Biochemist: The target is Prp, a bacterial ribosomal processing cysteine protease.

Its sequence: MIKVHLIKKDDQYISLEVVGHANYAEHGQDLVCAAVSAIVIGGFNAFNDSDIKSIELKEGYAFVEVDLNKGQEVLKVLEIQLKTLEESYPKYIKIK

The starting nanobody: EVQLVESGGGLVQAGGSLRLSCVASGITLYLAVLAWYRQPPGNERDWVATIFKSRTNYADSVKGRFTVSRDNAKNTLYLQMNSLEPEDTATYYCWDFLRNIWGQGTLVTVSS

Where is the site?

Structural biologist: It spans the target's helix around S37 to D49 and a strand from I55 to K58. Numbering is sequential along each chain, and contact partners are always target residues. All structures and binding effects here are computed predictions, not measurements.

Biochemist: Binder L31 hydrogen-bonds to N45 through its backbone, R55 forms a salt bridge with D49, and L98 touches S37 and A38. What about L to D at position 31, R to Q at 55 and L to F at 98?

Structural biologist: That is a poorer predicted binder, so the start remains the incumbent, our best so far. Binder F98 reaches I41, but D31 only grazes N45 and Q55 releases D49. Those uncompensated polar losses may be responsible.

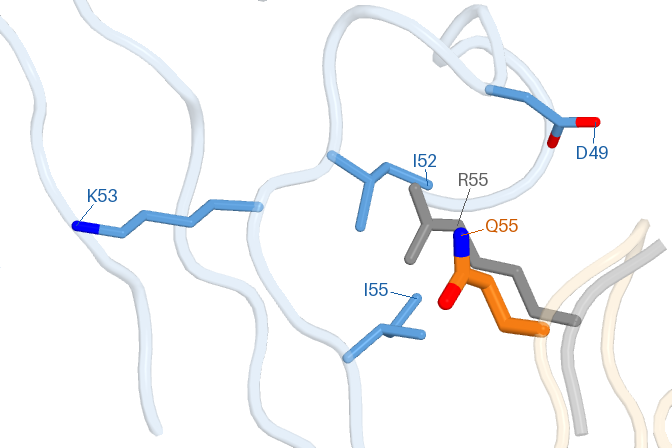
R to Q at position 55 near D49, I52 and I55, with the old side chain gray, the new orange and target residues blue. Throughout, dashed lines are the polar contacts of just the one model drawn; the description keeps to bonds found in a majority of the models.

Biochemist: Next come F to L at position 52, L to Y at 98 and N to Q at 100. Binder F52 covers F44, N45, I55 and L57, L98 meets the helix, and N100 brushes E59.

Structural biologist: A predicted loss. Binder Q100 bonds to S37 and Y98 shifts toward I41, but L52 loses N45 and L57, perhaps underfilling the space between helix and strand.

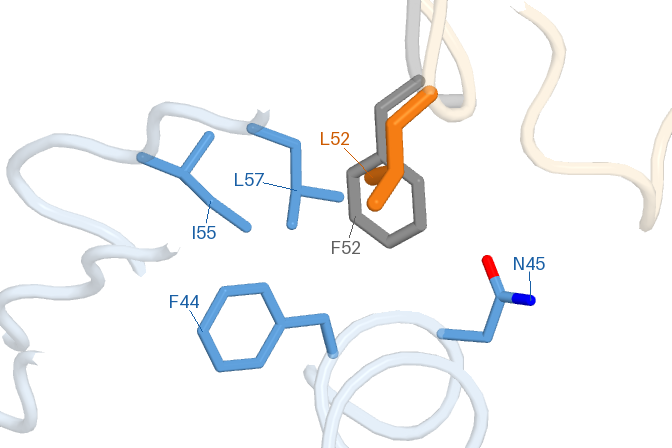
F to L at position 52, among target F44, N45, I55 and L57.

Biochemist: And T to I at position 50? The threonine rests against L57 and hydrogen-bonds to its backbone.

Structural biologist: That is expected to reduce affinity. Isoleucine still touches L57 but lacks the bonding hydroxyl, the likely cost. Binder R55 also loses its salt bridge.

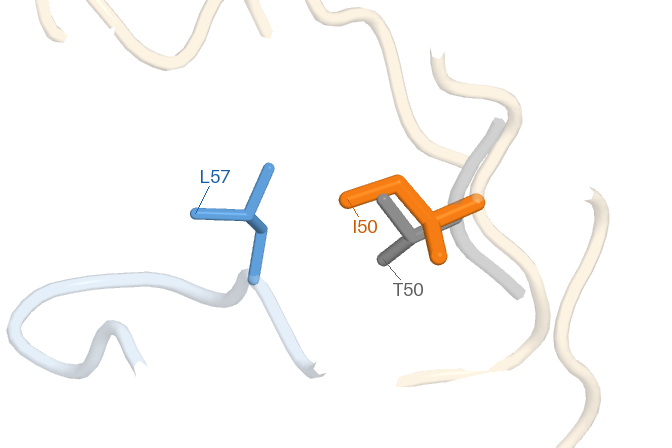
T to I at position 50, beside target L57.

Biochemist: Binder K53 bonds to the backbone of N45 and F47, and N57 to that of I55. What of K to R at position 53 with N to Q at 57?

Structural biologist: A better predicted binder, and the new incumbent. Binder R53 adds a bond to the F44 backbone, while Q57 adds one to the L57 backbone and touches E56. Greater reach toward exposed backbone plausibly helps, though this step isolates neither edit.

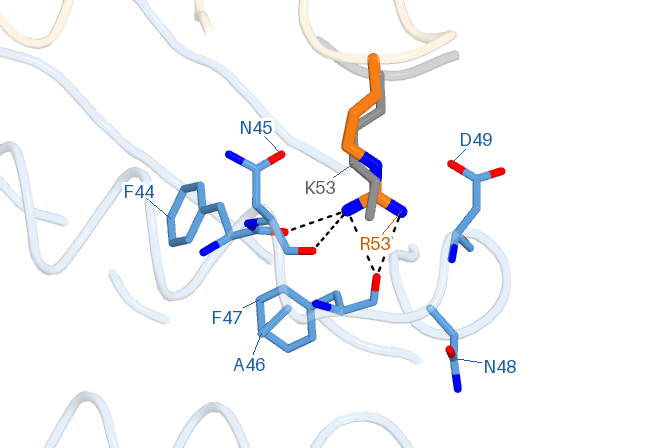
K to R at position 53, near target F44, N45 and F47.

Biochemist: What about T to Y at position 50, which bonds to L57, plus N to P at 100, now against Y24?

Structural biologist: A large predicted loss. Binder Y50 bonds to the I55 backbone and takes over E56, Q57 loses E56 and L57, and P100 has no lasting partner. The ring probably crowds its neighbor.

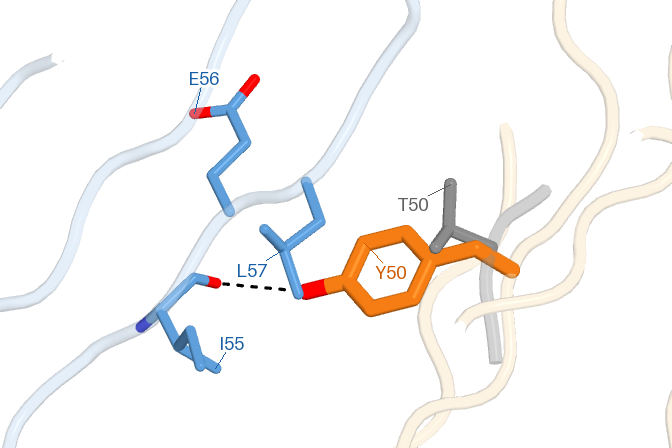
T to Y at position 50, along target I55, E56 and L57.

Biochemist: Binder V33 sits against I41 and L57, Q57 holds the strand, and L98 meets the helix. Suppose V to N at position 33, Q to K at 57 and L to P at 98?

Structural biologist: Expected affinity falls sharply. Binder K57 trades backbone bonds for a salt bridge with E56, and P98 exchanges A38 for I41. Binder N33 keeps its neighbors, but burying an amide against hydrocarbon is probably costly.

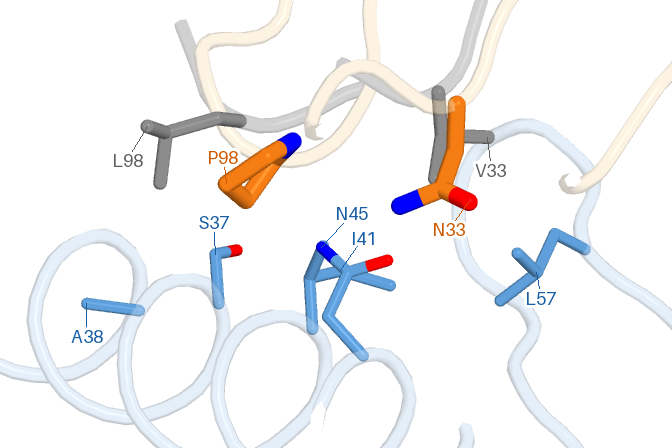
L to P at position 98 and V to N at 33, with target S37, A38, I41 and L57.

Biochemist: Then V to Y at position 33, R to K at 55 and F to H at 97? The valine touches I41 and L57, the arginine D49 and I52, and the phenylalanine a patch including H21, V40, I41, L57 and A62.

Structural biologist: A far poorer predicted binder. Its placement is too uncertain for contacts to explain why.

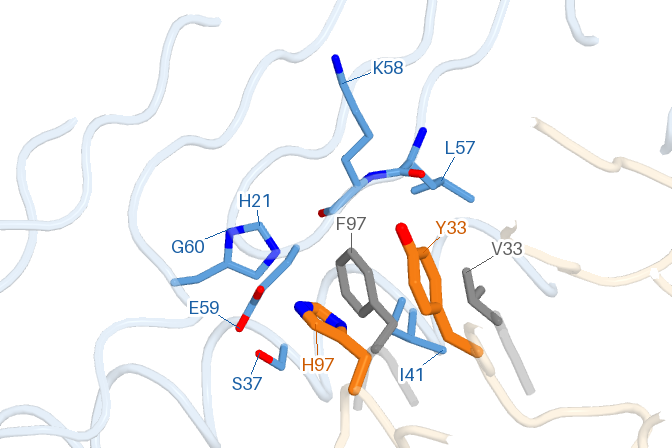
F to H at position 97 and V to Y at 33, with target H21, I41 and L57.

Biochemist: Binder T50, R53 and R55 all hydrogen-bond to target backbone. What follows from T to L at position 50, R to L at 53 and R to G at 55?

Structural biologist: They are expected to reduce affinity greatly. Binder L50 lies against I55 and L57, L53 holds only N45, and G55 scarcely reaches D49. None of these replacements offers side-chain hydrogen bonds, which likely matters.

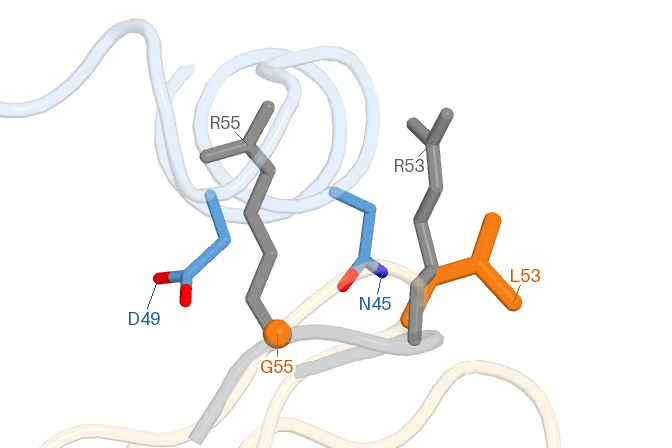
R to L at position 53 and R to G at 55 near target N45 and D49, with the old binder overlaid on the new pose.

Biochemist: Consider R to S at position 53, Q to K at 57 and F to Y at 97. The arginine and glutamine grip target backbone, and the ring sits by I41 and L57.

Structural biologist: The step brings a predicted loss. Binder Y97 gains a hydrogen bond to H21, but S53 and K57 nearly lose contact, which probably outweighs it.

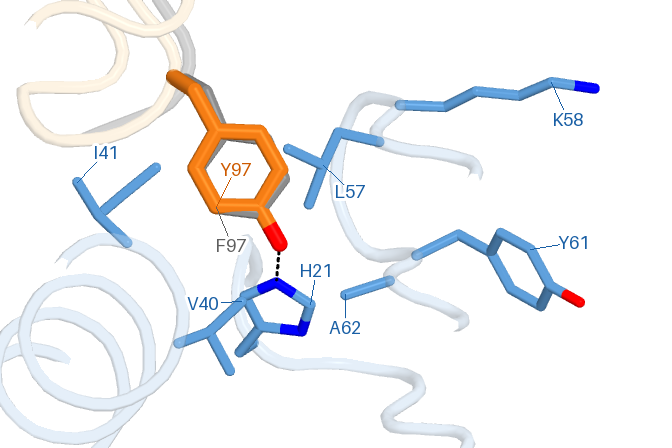
F to Y at position 97, among target H21, V40, I41 and L57.

Biochemist: And R to K at position 53, which bonds to F44, N45 and F47, with L to A at 98, which touches S37 and A38?

Structural biologist: A poorer predicted binder. Lysine misses the F44 backbone and alanine only skims the helix. Either shortfall could contribute.

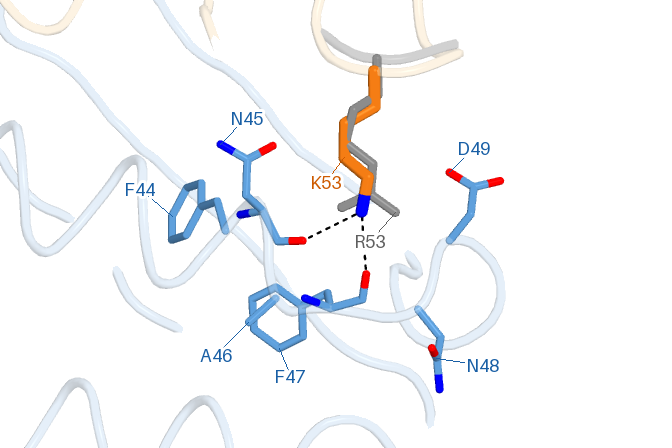
R to K at position 53, near target F44, N45 and F47.

Biochemist: Binder R55 pairs with the charge of D49 and bonds to the backbone of D49 and I52. What does R to F at position 55 do?

Structural biologist: It is expected to enhance affinity and joins the incumbent. The ring lies across D49, I52 and I55, while binder R53 takes up the salt bridge and S54 bonds to D49. The design apparently gains nonpolar contact while neighbors satisfy the acid.

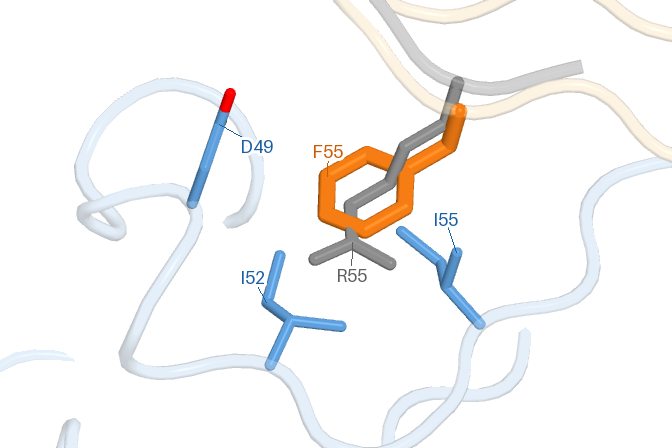
R to F at position 55, beside target D49, I52 and I55.

Biochemist: Next are Y to R at position 30, S to R at 54 and F to M at 97. Binder Y30 has no stable partner, S54 bonds to D49, and F97 covers the patch around I41.

Structural biologist: A predicted gain, so all are carried forward. Binder R54 forms a salt bridge with D49, N100 bonds to Y24, R30 stays free, and M97 keeps just I41 and L57. Charge pairing may help, but the credit cannot be assigned.

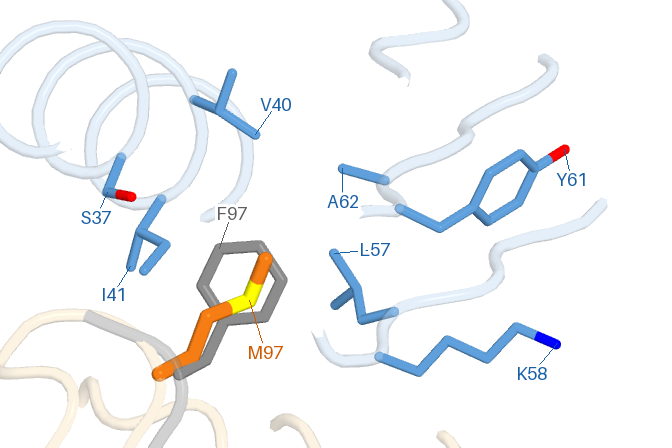
F to M at position 97, among target V40, I41, L57 and A62.

Biochemist: What about L to W at position 98, now touching S37, A38 and I41?

Structural biologist: That is expected to reduce affinity. Tryptophan meets the same residues, and binder Q57 loses its bond to I55. The bulk may shift the fit.

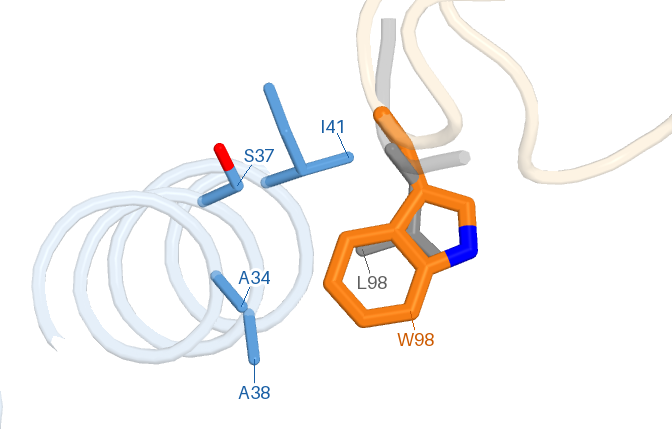
L to W at position 98, against target S37, A38 and I41.

Biochemist: And Q to N at position 57? Glutamine bonds to the I55 and L57 backbone and touches E56.

Structural biologist: Predicted binding is essentially unchanged, and the incumbent keeps glutamine. Asparagine loses only the L57 bond, which seems dispensable here.

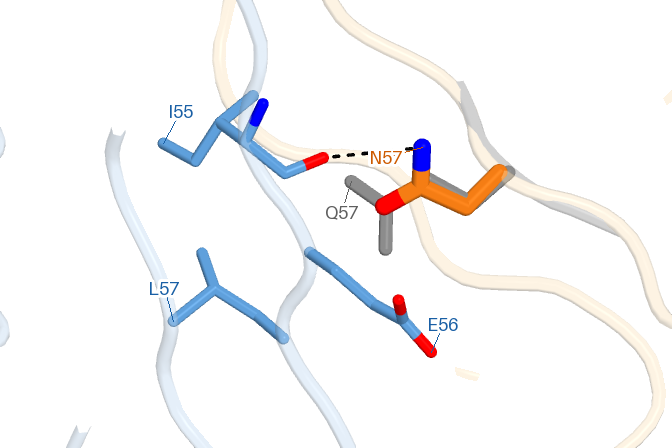
Q to N at position 57, along target I55, E56 and L57.

Biochemist: How about V to Q at position 33, against I41 and L57?

Structural biologist: The predicted loss is large. Glutamine touches both, but binder L31 and F52 ease away from N45, and R53 loses F44. A longer, polar side chain seems ill suited to this hydrophobic spot.

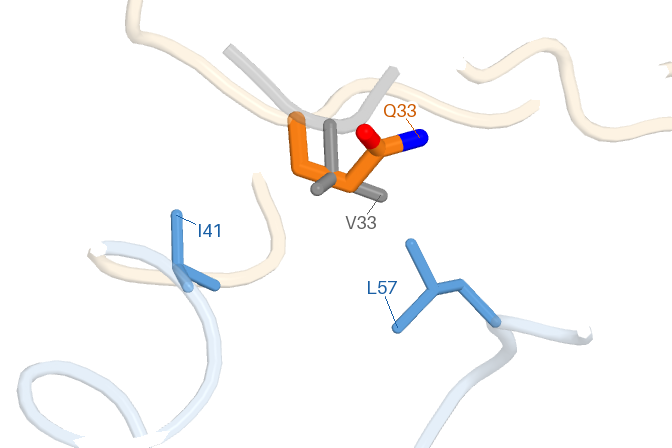
V to Q at position 33, beside target I41 and L57.

Biochemist: And V to W at position 33, facing that same pair?

Structural biologist: A much poorer predicted binder. Tryptophan adds F44, I55 and a hydrogen bond to N45, while binder L31 stops resting against N45. Contacts alone don't explain this, though crowding might.

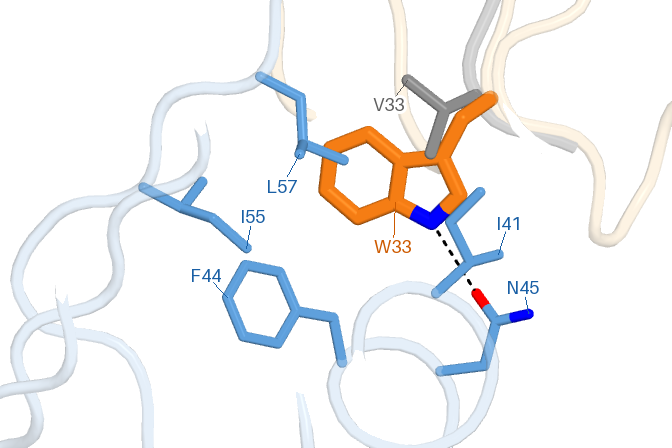
V to W at position 33, among target I41, F44, N45, I55 and L57.

Biochemist: Which design comes out best overall?

Structural biologist: The incumbent carrying R30, R53, R54, F55, Q57 and M97. It is a far better predicted binder than the start, with a confidently modelled interface.

Its sequence: EVQLVESGGGLVQAGGSLRLSCVASGITLRLAVLAWYRQPPGNERDWVATIFRRFTQYADSVKGRFTVSRDNAKNTLYLQMNSLEPEDTATYYCWDMLRNIWGQGTLVTVSS

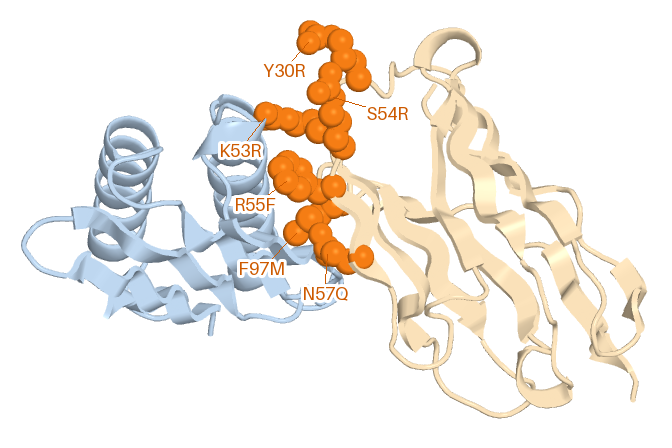
The final complex, with the target pale blue, the binder pale orange and side chains that differ from the start as orange spheres.

Biochemist: So what does this target want from a binder?

Structural biologist: The predictions favor a closely fitted nonpolar center: binder V33, F52, M97 and L98 over the surface around target I41 and L57, with binder F55 covering I52 and I55. Around it, they favor hydrogen bonds to target backbone from threonine at position 50, arginine at 53 and either amide at 57, with arginines at 53 and 54 meeting D49. Support for the choices at 52, 53, 54 and 97 comes only from combined edits. The predictions argue against polar or bulky residues at 33, tryptophan at 98, and giving up the small hydroxyl-bearing side chain at 50.